# Substitutions in an antibody Fv against a streptococcal conserved domain protein

The target is a conserved domain protein from Streptococcus, and the sequence here may be just one domain of it. The site consists mostly of loops, flanked by strands.

Target sequence: MLTKISLYKTPTLSKKETVQQLEFSEKSLAVTKGENVRFTVKRRESNSPLEAKISIQPGTGVHGVVYRDEIQVLVFQVGEIEKRLTIPTLYFLGDKSLDFYLNLTVDGQLVDQLQVQVS

Starting Fv: VH: QVQLVESGPEMRKPGESLKISCKTSGYNFNFTSIAWVRQLPGKGLQWMGIISPFDGEARYHPSVQGHVTMSTDSSLTTAYLQWSSLKASDTGIYYCARSLGHENFAGPLGSWGQGTLVTVSS VL: DIQLTQSPDSLAVSLGERATINCKSSQSLLNSEYLLDSLAWYQHKSGQPPKLLFFWATKRDSGVSDRFSGSGSGTDFTLTIDNLQAEDVALYYCQHNFNSPSNFGQGTKLEIK

Predicted starting complex, target first:
């Protein structure tokens, strides 16, 4: 439903793309409903520690239908260049595809986004 | 830890203005909406409205439309509820709550502030 | 606007027994996209903020005792509390999440008999 999407429109990406070159390794993933999304966050610059957060943004799928809301805090140590993470998905009725987004933020600013398609 | 911390109790006279706040932490403020829910004396919970910090869009219950204003400040991760002219009938407890976003401008309320007591009397 | 009517307005139930609270909506709350009913339940104890118990009518929120269950569909919904404990004394509310305004029911007061 487009109206739901308008409430949760993807924010304009800031120039935070240069924050130690922090990003998801993928820009989109497909996963079977009820199975975990497995994904990687990486950076090229590792000379200092970095704290980031991953939060969930609804798409055509919403809380309690395709995911349960959660926030993950990532702390990169000096020298650490990647983290491998998982987000569970929920089973839902119907032969359809639903999506949601993982938002990667540093200091409250959006750095990158990963689309998750669930079917 | 998701936290919503509301401003302290307020006492006012009819006709005065008031702005109460709801400071949030532990989640991404811009990506979820904040609802306001009140409880008037001897009454149950009343949904007052909801506001999205992302674009400032709000929806009000008809009974408070034009009487209250909701706003947010993303830099302070804070939501606000304000009256330009209070009535004695506004006396009650006002909660802010984080919406889990099931529908556009509607959703279950997963985390709540502690409530702000507003007393309006001559 | 969608109205929710709870019944009873109040009830008293003995410790260890079952409490049943009903919520009736003026129209169907079925979300046709997800095939789930847009209804939530809350517990409101004196001196505390409300606590979410269920969403999508039947899905228990994290940390809610398995003595509680949510059921129903369409326009008729039920909150059931088995093996009632003293800490369950509270006001209970249903809320629809179908559209704006996202109204609450009038509340049901639960007491120990």

All structures and binding changes below are computational predictions, with no measurements behind them. Numbering runs sequentially along each chain. Binder residues carry a VH or VL label, and unlabelled residues belong to the target.

In the starting model, VL CDR-L1 and CDR-L2 gather around the target loop from Thr60 to Val65. VH Arg98 forms a salt bridge with Asp69, VH Leu100 rests against His63 and Asp69, and VH Phe31 and VH Phe54 meet Pro11. Each variant is compared with the template, meaning the best design up to that point.

## VL K59Y

This substitution is predicted to compromise affinity severely. VL Lys59, in CDR-L2, lies against Gly64, whereas the tyrosine variant cannot be placed reliably on the target. A flexible lysine may settle along this glycine's backbone in a way that a broad, rigid ring cannot. The starting design remains the template.

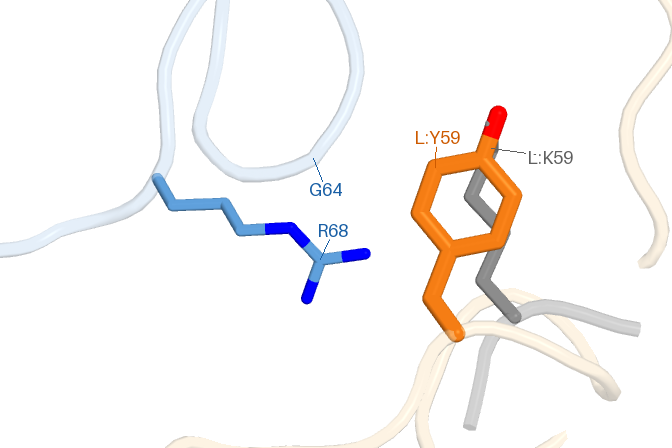
VL K59Y near Gly64 and Arg68, with the old side chain gray, the new one orange and target residues blue. In every panel, a dashed line is a polar contact in that particular model; the text goes by what most predictions agree on, which may be fewer bonds.

## VL Y34M

Variant Y34M is modelled as a much poorer binder. VL Tyr34, in CDR-L1, hydrogen bonds to Lys4 and the Thr60 backbone while packing against Val62, Val65 and Leu98. Methionine yields no trustworthy complex. It is hydrophobic but has neither ring nor hydroxyl, so greasiness alone seems insufficient. Tyrosine stays.

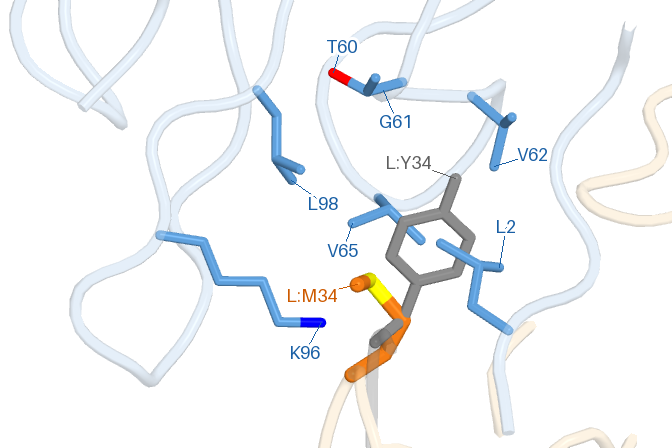
VL Y34M beside Thr60, Val62, Val65 and Leu98.

## VH F54W

If F54W is made, the Fv is expected to bind worse. VH Phe54, in CDR-H2, covers Lys9, Thr10 and Pro11. Tryptophan keeps only Pro11, and elsewhere VL Tyr34 loses touch with Leu98. The larger ring probably sits less well along this stretch, and it is not carried forward.

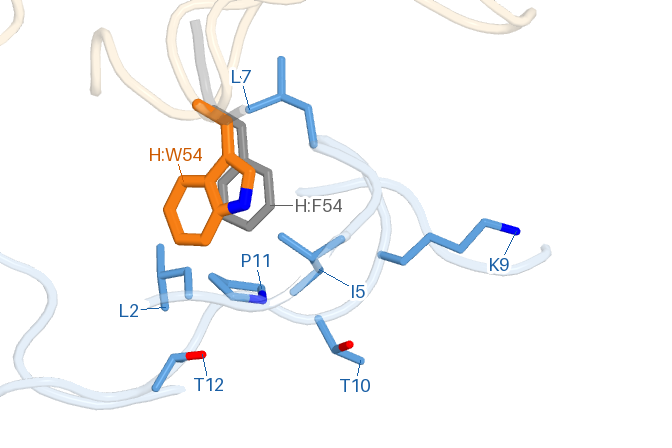
VH F54W against Lys9, Thr10 and Pro11.

## VL W56V

One would expect W56V to bind far more weakly than the template. VL Trp56, in CDR-L2, hydrogen bonds to the His63 backbone and lies across Gly64 and Val65. With valine, the binding mode becomes uncertain. Glycine leaves backbone exposed for a flat ring to cover, and valine presumably lacks both the reach and the hydrogen bond donor to stand in. Tryptophan is retained.

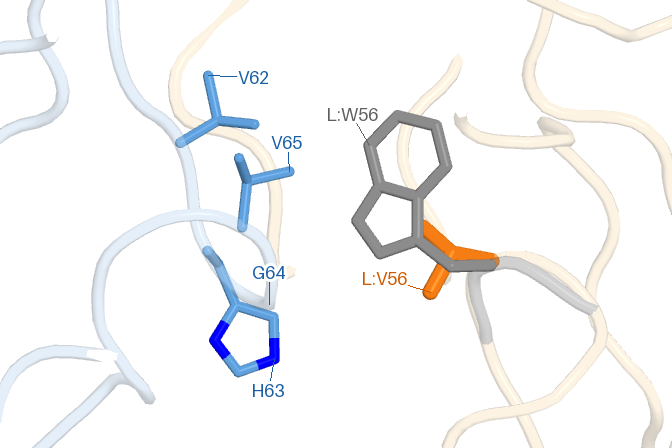
VL W56V, overlaid on the template's pose, near His63, Gly64 and Val65.

## VL Y34S

The prediction classes Y34S as strongly affinity-reducing. Serine keeps a hydroxyl but gives no dependable pose. It is probably too short to reach the Thr60 backbone or cover Val62, Val65 and Leu98 as tyrosine does. Together with the methionine result, this suggests that size and hydrogen bonding are needed in the same side chain. The template is unchanged.

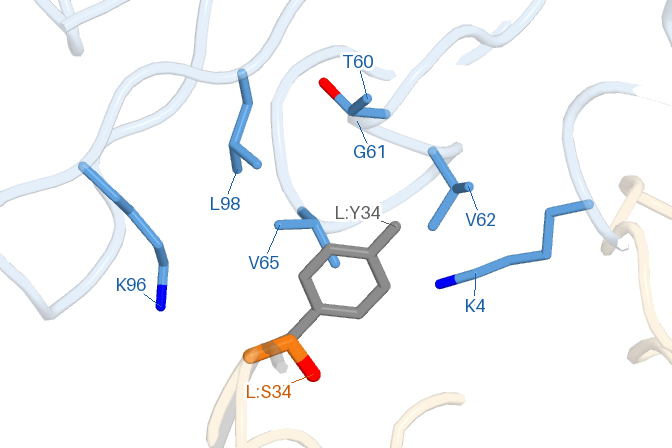
VL Y34S, superimposed on the template's pose, with Lys4, Thr60, Val62, Val65 and Leu98.

## VH N104G

N104G boosts predicted affinity. VH Asn104, in CDR-H3, packs against Thr3 and Lys4, while glycine only grazes Ile5 and Leu7. Contacts alone don't explain the gain, though glycine's backbone freedom might let the loop settle more comfortably. This variant becomes the template.

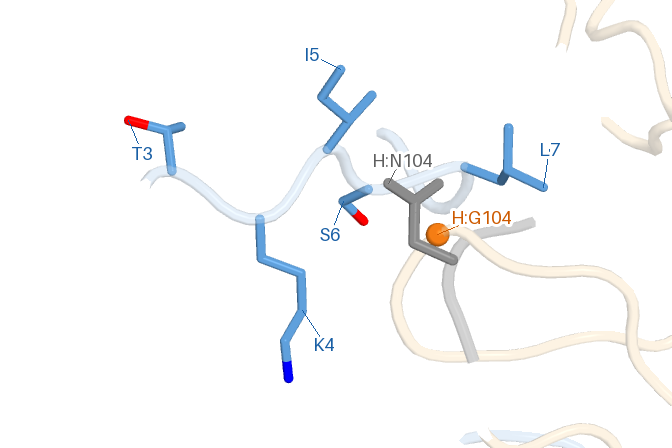
VH N104G beside the target segment from Thr3 to Leu7.

## VH Y27S

Variant Y27S comes out as an improved binder in the calculation. VH Tyr27, in CDR-H1, just brushes Ile71, and serine makes no lasting contact. The Fv shifts on the target, however, and VH His102 gains a hydrogen bond to the Gly59 backbone. The benefit may be indirect, with the loss of a bulky ring allowing a different fit. The template now carries VH Y27S and N104G.

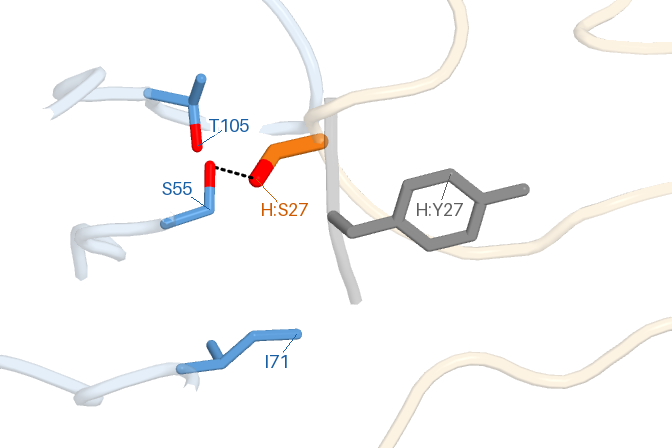
VH Y27S near Ser55, Ile71 and Thr105.

## VL L36I

With L36I, the Fv is predicted to bind much worse. VL Leu36, in CDR-L1, has only glancing contact with Gly64 and Val65, yet its isomer leaves the complex without a convincing arrangement. So little contact cannot account for the loss. One possibility is that branching closer to the backbone disturbs the loop that presents VL Tyr34. Leucine stays.

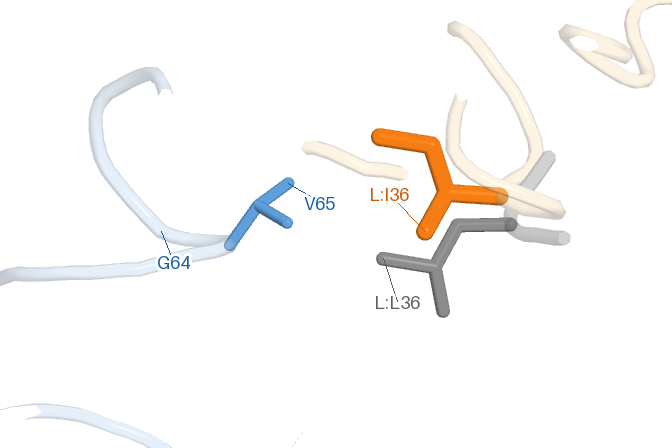
VL L36I next to Gly64 and Val65.

## VL S32D

One would expect S32D to bind about as tightly as the template. VL Ser32, in CDR-L1, skims Leu2, and aspartate finds no consistent partner. The pose moves and the hydrogen bond from VH His102 to Gly59 disappears, at no evident cost. The position seems peripheral enough to tolerate a charge, but the substitution is not adopted.

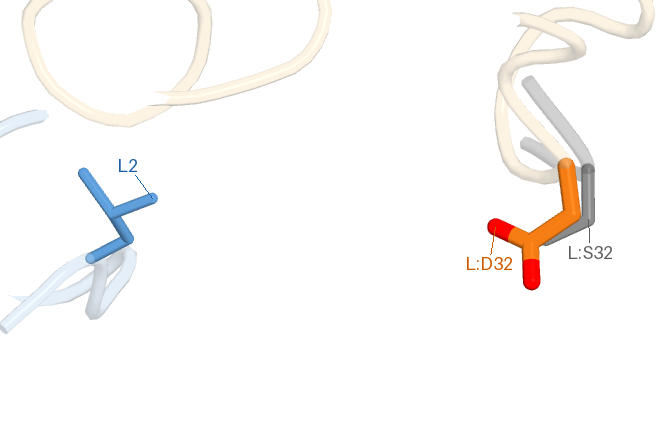
VL S32D near Leu2.

## VH N28Q and F105W

This pair is computed to be roughly affinity-neutral. In CDR-H1, VH Gln28 packs against Ser55, which the shorter asparagine hardly reached. In CDR-H3, VH Phe105 rested on Leu2, while tryptophan meets Val62. The Fv repositions, and VH His102 again loses its bond to Gly59. Gains and losses may cancel, although the individual effects cannot be separated. Neither substitution is kept.

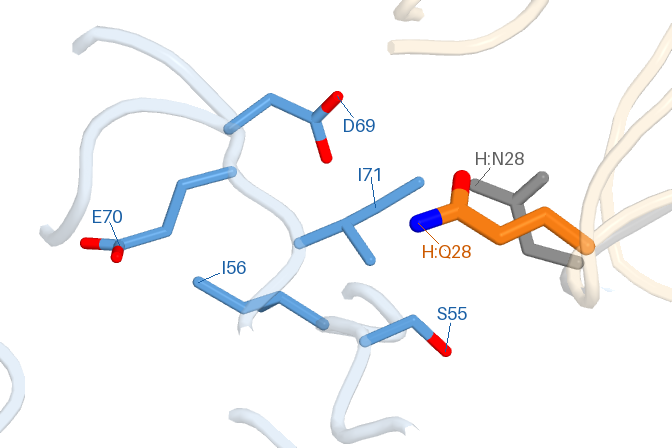
VH N28Q with Ser55, Ile56 and Ile71.

## VH E103W and G104N

Together, these CDR-H3 substitutions raise predicted affinity. Neither VH Glu103 nor VH Gly104 holds a stable target contact in the template. VH Trp103 now hydrogen bonds to the Lys9 backbone and packs against Lys9 and Pro11, while the restored VH Asn104 lightly touches Tyr8 and Lys9. As the pose shifts, VH Phe54 picks up Pro11, and VH His102 gives up Gly59 and Val62.

An indole suits this surface, since it can lie against proline and lysine's aliphatic stem while donating a hydrogen bond. Still, neither substitution is tested alone here, so the credit belongs to the pair. Both enter the template.

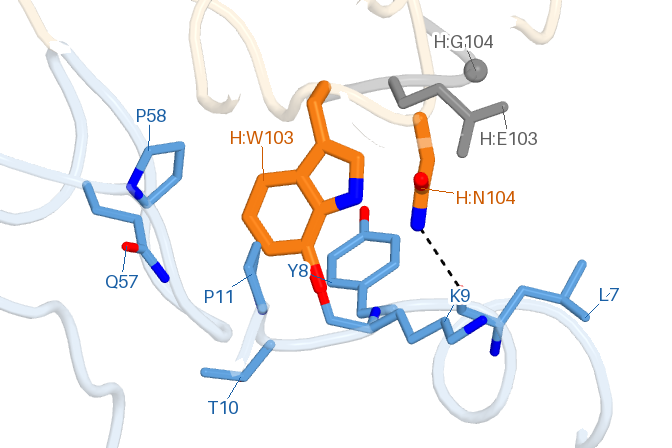
VH E103W and G104N near Tyr8, Lys9 and Pro11, with the previous binder laid onto the new pose.

## VL Y34N

Variant Y34N is predicted to be a badly compromised binder. In this template, VL Tyr34 still bonds to the Thr60 backbone and packs against Val62, Val65 and Leu98. Asparagine produces no well-defined complex. Its amide can hydrogen bond but, like serine, probably cannot fill this hydrophobic patch. Tyrosine is kept again.

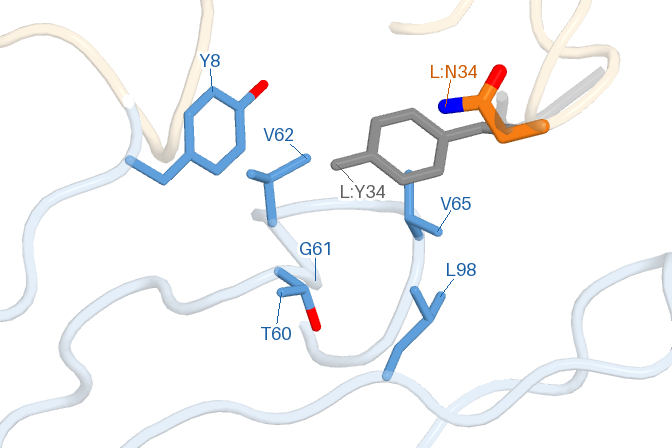
VL Y34N, placed on the template's pose, beside Thr60, Val62, Val65 and Leu98.

## VL F55Q

If F55Q is made, binding is expected to weaken. VL Phe55 is a framework residue that packs against His63 and Gly64. Glutamine still touches His63 and adds a hydrogen bond to it, but leaves Gly64. VH His102 also regains its bond to Gly59. The new polar contacts apparently fail to make up for the ring's coverage of the loop, and the template stands.

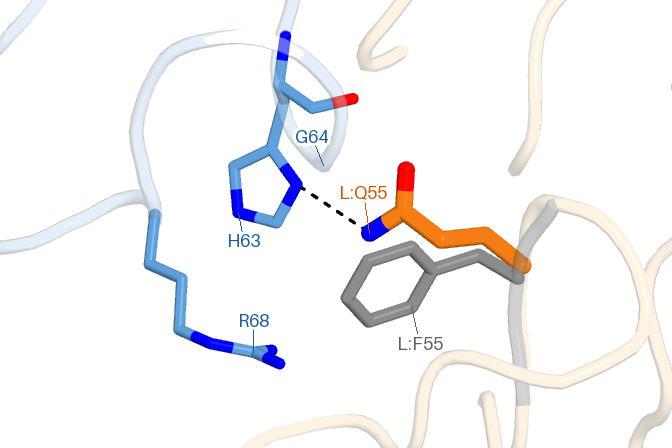
VL F55Q with His63, Gly64 and Arg68.

## VH F31M and G101Y

One would expect this variant to bind far less tightly than the template. VH Phe31, in CDR-H1, packs against Pro11 and Gln57, and VH Gly101, in CDR-H3, just reaches Pro58. The variant has no credible docked pose. Losing the ring at Pro11, crowding the glycine's space, or both could be responsible. Neither substitution goes forward.

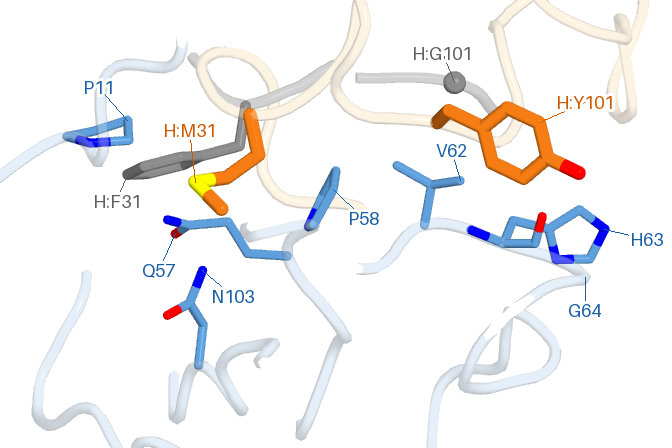
VH F31M and G101Y, overlaid on the template's pose, near Pro11, Gln57, Pro58 and Val62.

## VH F54L and G101S

The prediction puts this pair in the affinity-reducing class. VH Phe54 contacts Lys9 and Pro11, but leucine keeps only Lys9. VH Ser101 brushes Val62, where glycine brushed Pro58. Although VH Asp55 gains a salt bridge with Lys9, it evidently isn't enough. Poorer coverage of Pro11 may contribute, but the serine could also be at fault. The template is retained.

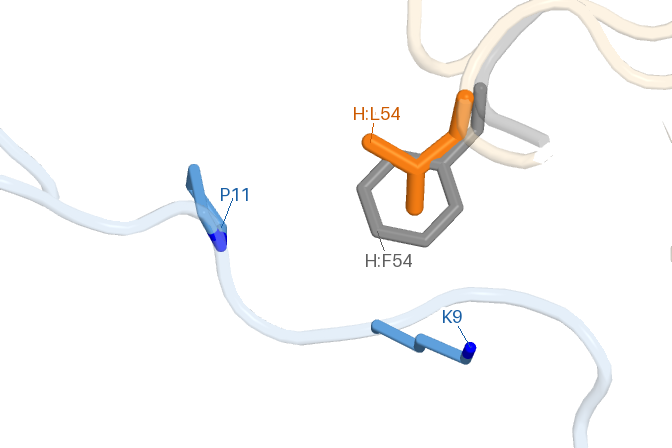
VH F54L beside Lys9 and Pro11.

## VH F54K and W103P

These substitutions leave predicted affinity about the same. VH Lys54 packs against Leu7 and Tyr8 in place of Lys9 and Pro11. VH Pro103 has no persistent contact, so the tryptophan's packing and backbone hydrogen bond are gone. The Fv also shifts, with VH Phe31 leaving Pro11 and VH His102 leaving Tyr8.

The contacts don't explain why so much loss is tolerated. A different pose may compensate, which cautions against calling either aromatic indispensable. The pair is not adopted.

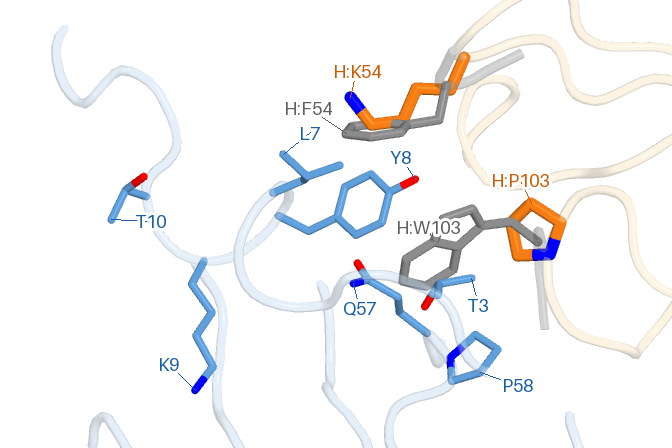
VH W103P and F54K near Leu7, Tyr8, Lys9 and Pro58.

## The resulting Fv

The best design overall is the template established by VH E103W and G104N. Because VH position 104 returns to asparagine, it differs from the start only by VH Y27S and E103W. It is predicted to bind far better than the starting Fv, with moderate confidence in the modelled interface.

Final Fv: VH: QVQLVESGPEMRKPGESLKISCKTSGSNFNFTSIAWVRQLPGKGLQWMGIISPFDGEARYHPSVQGHVTMSTDSSLTTAYLQWSSLKASDTGIYYCARSLGHWNFAGPLGSWGQGTLVTVSS VL: DIQLTQSPDSLAVSLGERATINCKSSQSLLNSEYLLDSLAWYQHKSGQPPKLLFFWATKRDSGVSDRFSGSGSGTDFTLTIDNLQAEDVALYYCQHNFNSPSNFGQGTKLEIK

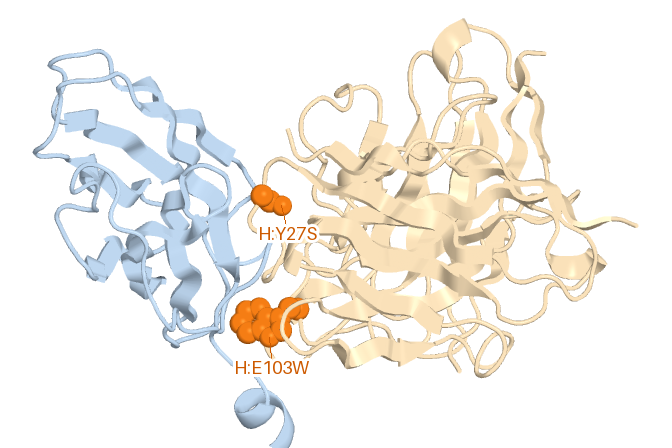
The whole final complex, with the target pale blue, the binder pale orange and the side chains that differ from the start as orange spheres.

## What this target wants from a binder

Above all, the predictions favor aromatic coverage of the Thr60 to Val65 loop, combined with hydrogen bonds to its backbone. That means VL Tyr34 at Thr60, Val62, Val65 and Leu98, VL Trp56 across His63 to Val65, and VL Phe55 over His63 and Gly64. They also favor a flexible lysine at VL 59 and leucine at VL 36.

Around Lys9 and Pro11, the preferred model uses VH Phe31, VH Phe54 and VH Trp103, although a rearranged pose does about as well without the last two. A small serine is favored over tyrosine at VH 27, while the choice at VH 104 seems to depend on its neighbors. The VH Arg98 salt bridge to Asp69, VH Leu100 packing on His63, and backbone hydrogen bonds from VL Glu33 to Lys96 and VL Arg60 to Arg68 appear in both starting and final models, but no substitution tests them.

The predictions argue against replacing those VL aromatics with smaller side chains, enlarging VH Phe54 to tryptophan, or trading ring packing for an extra polar contact. Both variants that replace VH Gly101 also fare worse, though each carries another substitution, so keeping glycine is the cautious choice.